# Reshaping a minibinder for a DUF6878 protein

The binder covers two neighbouring surfaces of a DUF6878 domain-containing protein from Sphingomonadales. One is the largely nonpolar face of a helix near the target's N-terminus, and the other is a patch, mostly loops, that mixes acidic and nonpolar residues.

Target sequence: MTDIQAAMVDFAARQAERAAQADTRLQHLKQALIPQLRQAGIDTVEIRFDGYGDSGAIEEIECRDAAGQALACPEMFVAIVPDGDAAAAGEPKQETLNGALESLGYLALERHHPGWEINDGASGALMIDVGTATFMLECSLRYTGYEEHSTEL

The 94-residue starting minibinder: MKKERFKEYEEALDEHIELLKKEYPEPETVRKLDEIQRLMKEDPKFFREMVKLAYDFSQKLQKSYKEPSFDPAEQARKFLNLLLEQLEKYKASQ

Modelled complex:
Amino acid sequence: MTDIQAAMVDFAARQAERAAQADTRLQHLKQALIPQLRQAGIDTVEIRFDGYGDSGAIEEIECRDAAGQALACPEMFVAIVPDGDAAAAGEPKQETLNGALESLGYLALERHHPGWEINDGASGALMIDVGTATFMLECSLRYTGYEEHSTEL
Amino acid sequence: MKKERFKEYEEALDEHIELLKKEYPEPETVRKLDEIQRLMKEDPKFFREMVKLAYDFSQKLQKSYKEPSFDPAEQARKFLNLLLEQLEKYKASQ
Repeated sequence: MTDIQAAMVDFAARQAERAAQADTRLQHLKQALIPQLRQAGIDTVEIRFDGYGDSGAIEEIECRDAAGQALACPEMFVAIVPDGDAAAAGEPKQETLNGALESLGYLALERHHPGWEINDGASGALMIDVGTATFMLECSLRYTGYEEHSTEL
Repeated sequence: MKKERFKEYEEALDEHIELLKKEYPEPETVRKLDEIQRLMKEDPKFFREMVKLAYDFSQKLQKSYKEPSFDPAEQARKFLNLLLEQLEKYKASQ
């Protein structure tokens, strides 16, 4: 292989490994979150985000019960396996339920919409249906369009 | 948490373009690749478009590079052609 051929393959291989690691971390978060959400009587979660310029944030996390009634995100803890070296993966760490939901939102955005927070950015929500354990990332990527007008005076 | 993953694609793209100039040294090709690199520095919209092209191309490679039929020389030529095509689209829109 020439230098460009080798560089392209090496870069793709590194990105594939990063994607696989992110997918593994996403599955661990889902598995840790669902039992705690069920125990708290939460039926749906909406993790809203907005990114623009060179910053972005999870703006709000809204939990609802099966009747659609808003619930405060309970002060519960979730055991999260820290990411890191496979051989050095430590004992699970405790995070608040709200913190774990934020981590899920950021990880999902970084995995599926890298750059969501830059330039025109994006907005949307990660939707969790706790009963079916369904996680859906709804993302609207923004762009700038122009409408030109000319008027003779 | 740091949100600098586009930085890695930016650096990789510039390095890959330098390597493309070595592999495809025809003067017209090198001139166009030089123009791409200049425009990436001058126009943030063009930069984002080129990084998105590199990202999309890398996603395809990630699925195919282990296949027995994988041809890295063919992929290098496809990548070059994608970059040159994007330059022509950009110039036509000016």

Every structure here, and every verdict on binding, comes from computation rather than measurement. Each step mutates the baseline, meaning the best design so far.

## L20M/A76K

Binder Leu20, in helix 1, rests against target Ile4, while Ala76 in binder helix 4 grazes target Ile4, Gln5 and Met8. Should we expect L20M/A76K to boost binding?

No, expect a steep decline. The variant cannot be placed reliably on the target, and the baseline stands. A long, charged lysine may fit poorly beside these mostly nonpolar residues, but the two mutations' effects cannot be separated.

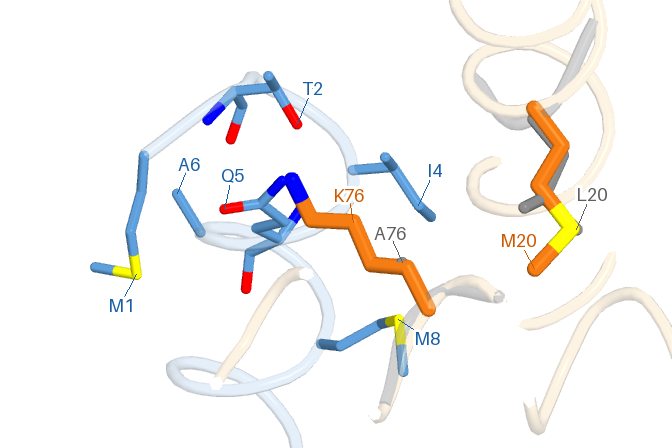
L20M/A76K laid onto the earlier pose near target Ile4, Gln5 and Met8, with old side chains gray, new ones orange and target residues blue. Dashes in these pictures mark polar contacts in a single prediction; the description keeps to bonds found in a majority of the models.

## Y55N

Tyr55, in binder helix 3, lies against target Pro114. After Y55N, does predicted binding go down?

No, it stays about level in the prediction, so the baseline is unchanged. Asn55 only brushes the proline, and binder Arg5 stops packing against target Glu110 and sits near the like charge of target Arg18. The aromatic ring appears dispensable.

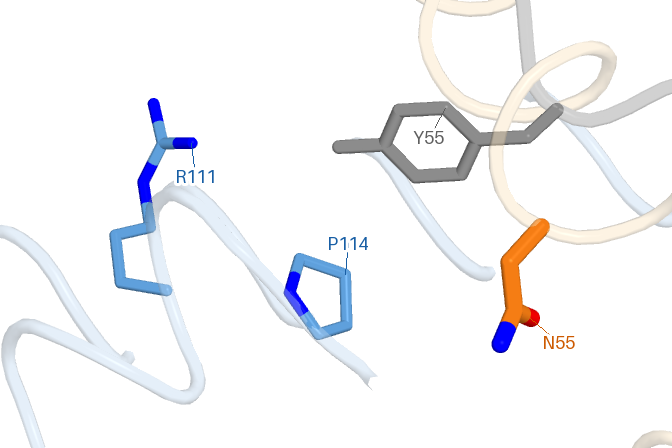
Y55N beside target Arg111 and Pro114.

## E23Y

Glu23, in binder helix 1, contacts target Thr2 and Ile4. True or false: compared with the baseline, E23Y changes predicted binding very little?

False; modelled binding deteriorates sharply, and the mutation is dropped. No dependable bound arrangement emerges, so there are no new contacts to explain the loss.

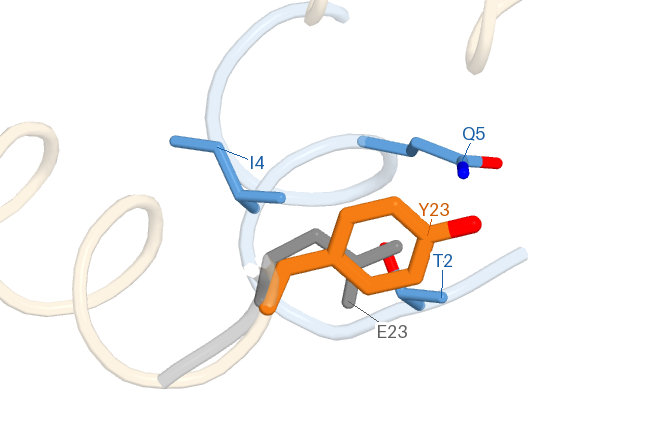
E23Y laid onto the earlier pose near target Thr2, Ile4 and Gln5.

## R5K

Arg5, in binder helix 1, lies against target Glu110 and forms a salt bridge with it. Would R5K make the binder better?

Probably not; predicted binding looks unchanged, and arginine stays. Lys5 keeps the positive charge but loses the bridge, merely skimming target Pro114, while binder Phe79 loses contact with target Met8. The bridge may be worth little, as is common where water competes for the charges.

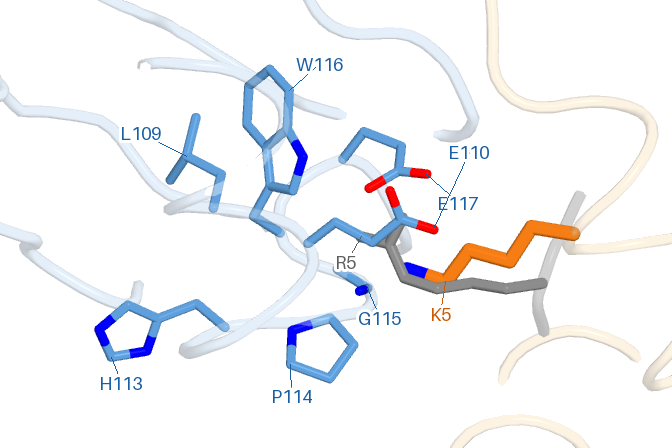
R5K with target Glu110, Pro114 and their neighbours.

## E8M

Glu8, in binder helix 1, touches target Phe11, hydrogen-bonds to Gln15 and pairs with the charge of Arg18. Could E8M give the binder a tighter modelled hold?

No, the computed hold stays similar, and the baseline remains. Met8 of the binder leans on target Arg18 alone. Binder Arg5 loses its salt bridge, and binder Phe79 its contact with target Met8. Glutamate's polar bonds may only just repay the cost of shedding its water.

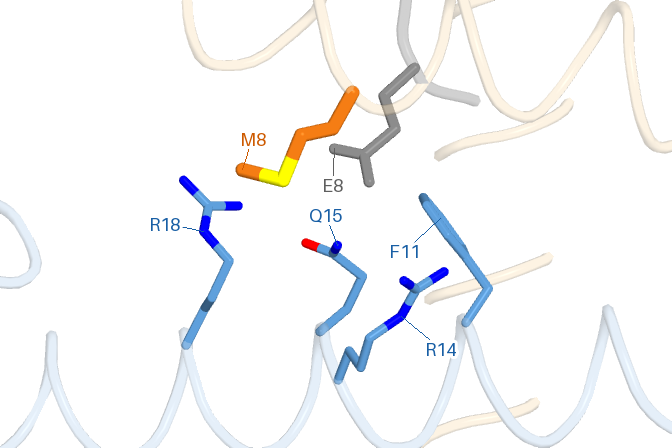
E8M facing target Phe11, Gln15 and Arg18.

## F47N/Y55F

In binder helix 3, Phe47 has no lasting contact with the target, and Tyr55 meets target Pro114. How would predicted binding shift if the binder took on F47N/Y55F?

It would probably strengthen, and this variant becomes the baseline. Phe55 still meets the proline, Asn47 makes no persistent contact, and binder Arg5 sits near target Arg18, a like charge. These contacts do not explain the gain, which could come from either mutation or both.

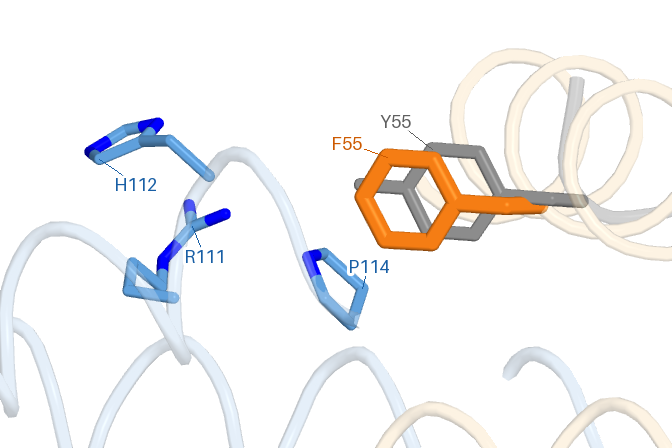
Y55F near target Arg111, His112 and Pro114.

## Q62H

Gln62, in binder helix 3, lies across target Ala12, Gln15 and Ala16. Should we expect Q62H to boost binding?

No, expect a decline, so glutamine is kept. His62 reaches both alanines but misses target Gln15, and binder Glu8 stops packing against target Phe11. A rigid ring may follow this helical surface less well than a flexible glutamine.

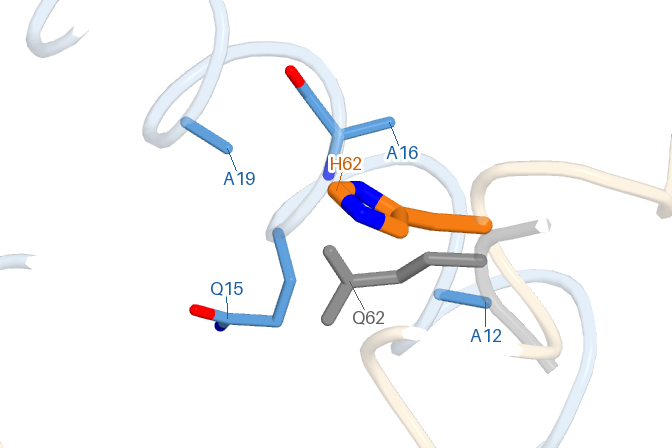
Q62H against target Ala12, Gln15 and Ala16.

## K2S

Lys2, at the start of binder helix 1, makes only glancing contact with target Glu110 and Glu117. After K2S, does predicted binding go down?

No, it is predicted to go up instead, and K2S joins the baseline. Ser2 settles against target Glu110, and its backbone hydrogen-bonds to that of target Gly115. A smaller side chain plausibly lets the helix end approach the loop, which may matter more than lysine's loose attraction to the glutamates.

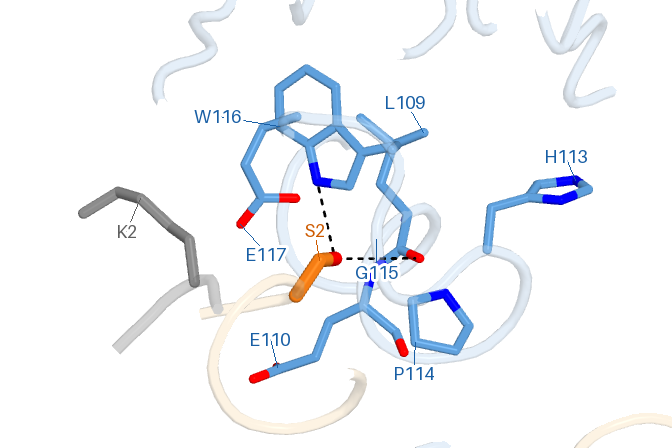
K2S beside target Glu110, Gly115 and Glu117.

## F55M

Binder Phe55 now presses against target His112 and Pro114. True or false: compared with the baseline, F55M changes predicted binding very little?

False; computed binding improves, and F55M is carried forward. Met55 only grazes target Pro114 and Gly115, but binder Lys52 now rests on target Gly115 and Ile118, and binder Arg48 gains a backbone hydrogen bond with target Asn119. Binder Lys3 gives up its contacts with target Asp54 and Glu117. Replacing the ring with a flexible chain may let helix 3 seat better against the loop.

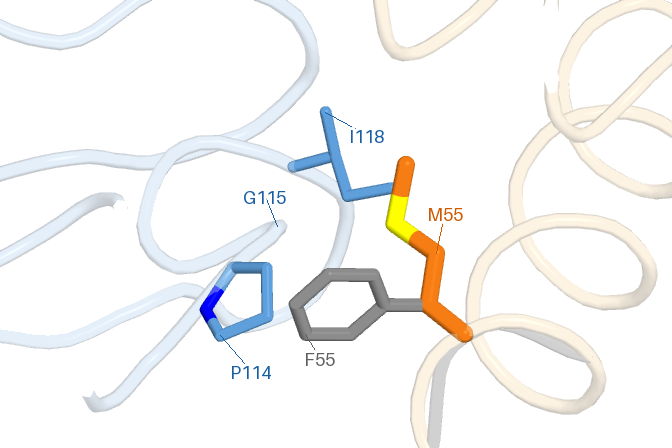
F55M near target Pro114, Gly115 and Ile118, with the old binder laid onto the new pose.

## Y65M

Tyr65, in a binder loop, covers target Ala13. Would Y65M make the binder better?

Probably not; predicted binding looks worse, and tyrosine stays. Met65 touches both Val9 and Ala13 of the target, yet binder Met1 leaves target Glu110 and binder Arg48 loses its bond to target Asn119. These losses elsewhere may outweigh the wider local reach.

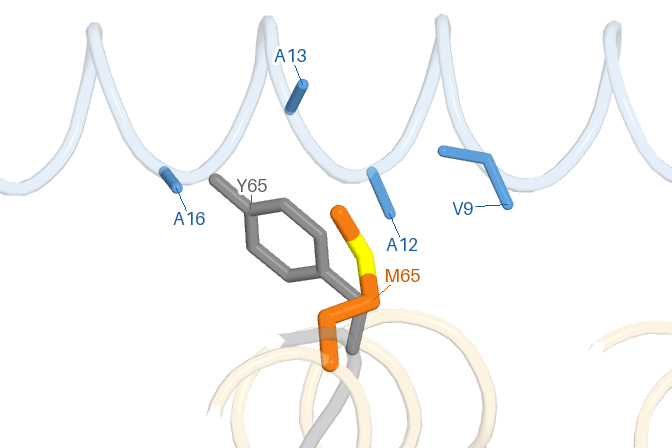
Y65M with target Val9, Ala12 and Ala13.

## F57M

Phe57, in binder helix 3, sits against target Met8. Could F57M give the binder a tighter modelled hold?

No, the predicted hold stays similar, leaving the baseline as it is. Met57 scarcely reaches target Met8, and binder Leu61 loses target Ala12. Other binder residues also surround target Met8, which may make this ring redundant.

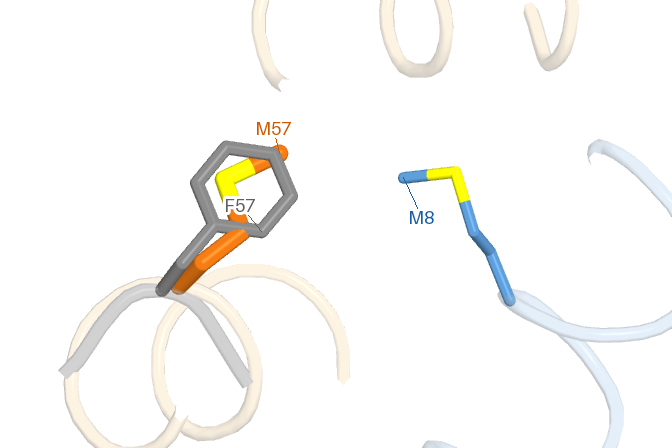
F57M next to target Met8.

## L19M

Leu19, in binder helix 1, contacts target Asp3 and Ile4. How would predicted binding shift with L19M?

It would probably not shift, and leucine remains. Met19 keeps target Ile4 and trades Asp3 for Ala7, while binder His16 loses its hydrogen bond to that alanine's backbone. The two similarly sized nonpolar side chains seem to do much the same job.

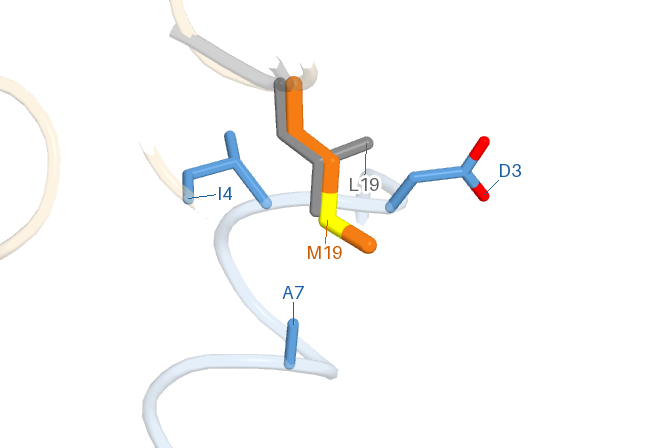
L19M beside target Asp3, Ile4 and Ala7.

## S58R/A73Y

Ser58, in binder helix 3, lightly touches target Phe11, Ala12 and Gln15, and Ala73 in binder helix 4 skims target Gln5. Should we expect S58R/A73Y to boost binding?

No, expect a large decline; neither mutation is kept. Arg58 presses onto target Phe11, while Tyr73 still hardly meets the target. Despite some new contacts elsewhere, binder Glu8 loses its packing against target Phe11 and its bond to Gln15. Arginine may crowd an occupied surface, though the bulky tyrosine could also be responsible.

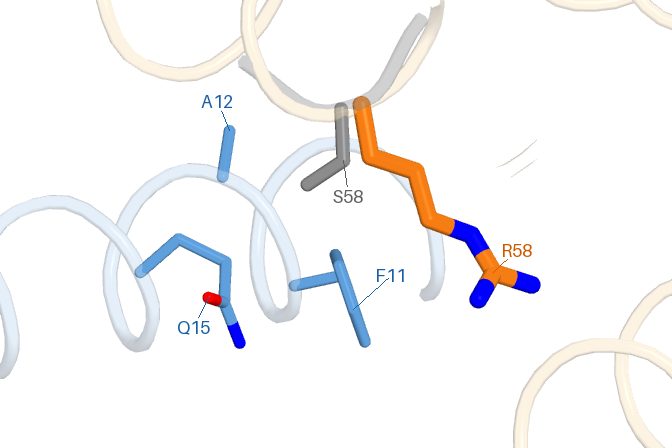
S58R facing target Phe11, Ala12 and Gln15.

## S2N/E23Y

In the current baseline, binder Ser2 hydrogen-bonds to target Glu117, and binder Glu23 lies against target Thr2 and Ile4. After S2N/E23Y, does predicted binding go down?

No, it is computed to stay about level, and the baseline holds. Asn2 hydrogen-bonds to target Glu110 and makes a backbone hydrogen bond with Glu117. Tyr23 keeps the old contacts, and binder Lys22 gains a salt bridge with target Asp3. E23Y alone fares badly in the starting design, so either S2N or the mutations adopted since may compensate.

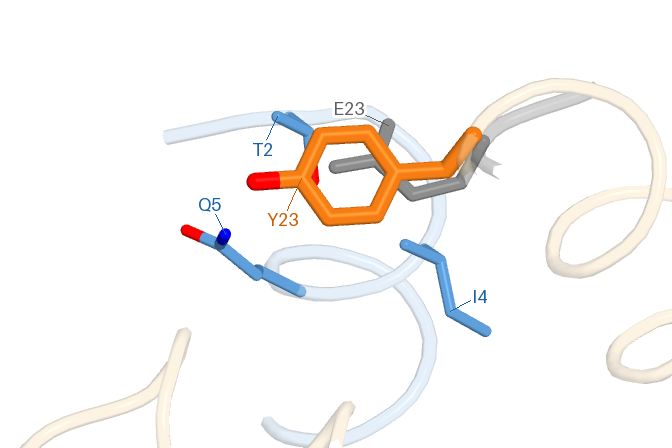
E23Y near target Thr2, Ile4 and Gln5.

## E8F/F57T

Binder Glu8 engages target Phe11, Gln15 and Arg18, while binder Phe57 meets target Met8. True or false: compared with the baseline, E8F/F57T changes predicted binding very little?

True, and the pair is not adopted. Phe8 lies against target Phe11 and Gln15 without glutamate's polar bonds, and Thr57 has no stable target contact. Both positions seem tolerant, as their methionine variants suggest, although opposing effects could be cancelling.

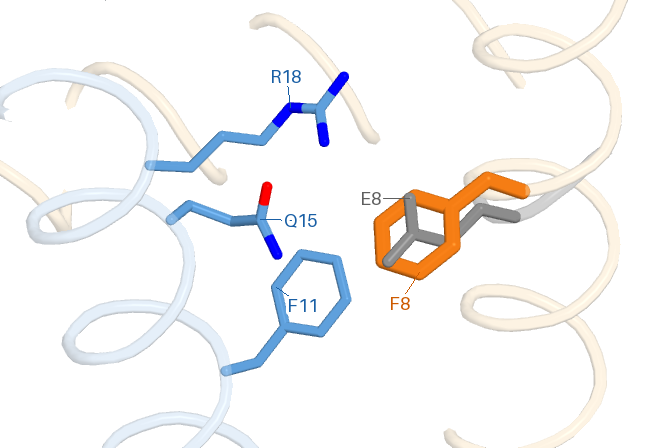
E8F with target Phe11, Gln15 and Arg18.

## H16L/R48K

His16, in binder helix 1, nestles among target Ile4, Ala7, Met8 and Phe11 and hydrogen-bonds to the Ala7 backbone. Arg48, in binder helix 3, touches target Asp54 and has backbone-mediated hydrogen bonds with Gly53 and Asn119. Would H16L/R48K make the binder better?

Probably not; modelled binding looks worse, and the baseline stands. Leu16 retains only target Ile4 and Ala7, and Lys48 only target Asp54. Both positions lose hydrogen bonds, so either mutation could account for the decline.

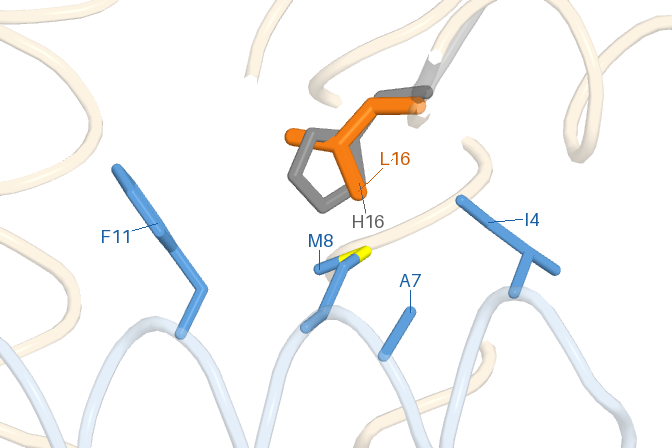
H16L among target Ile4, Ala7, Met8 and Phe11.

## K2S/F47N/Y55M

The best design overall carries K2S/F47N/Y55M. It is predicted to bind far better than the start, with a confidently modelled interface.

Its sequence: MSKERFKEYEEALDEHIELLKKEYPEPETVRKLDEIQRLMKEDPKFNREMVKLAMDFSQKLQKSYKEPSFDPAEQARKFLNLLLEQLEKYKASQ

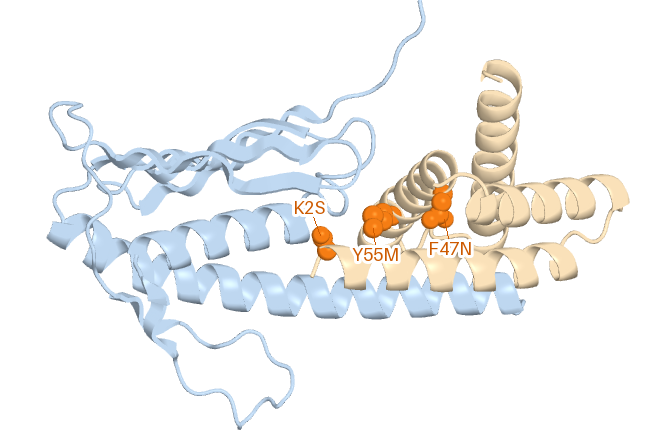
The final complex, with the target pale blue, the binder pale orange and the K2S/F47N/Y55M side chains as orange spheres.

Along the target's N-terminal helix, the predictions favor broad, mostly nonpolar coverage. Binder Leu19 and Leu20 cover target Ile4, binder Leu61 and Phe79 cover target Met8, and binder Tyr9 and Ala12 cover target Phe11, with binder His16 spanning all three. Glutamine is preferred to histidine at binder position 62, and tyrosine to methionine at 65. Binder positions 5, 8, 19 and 57 tolerate the replacements tried.

At the target's loop patch, the predictions favor a small polar residue at binder position 2 and a flexible methionine at 55, with binder Arg48 and Lys52 lying against the loops. They argue against trading away the hydrogen bonds of His16 and Arg48 together, and make tyrosine at 23 a context-dependent risk. Bulky or charged replacements for the binder's small Ser58, Ala73 and Ala76 also look best avoided, although that evidence comes only from paired mutations.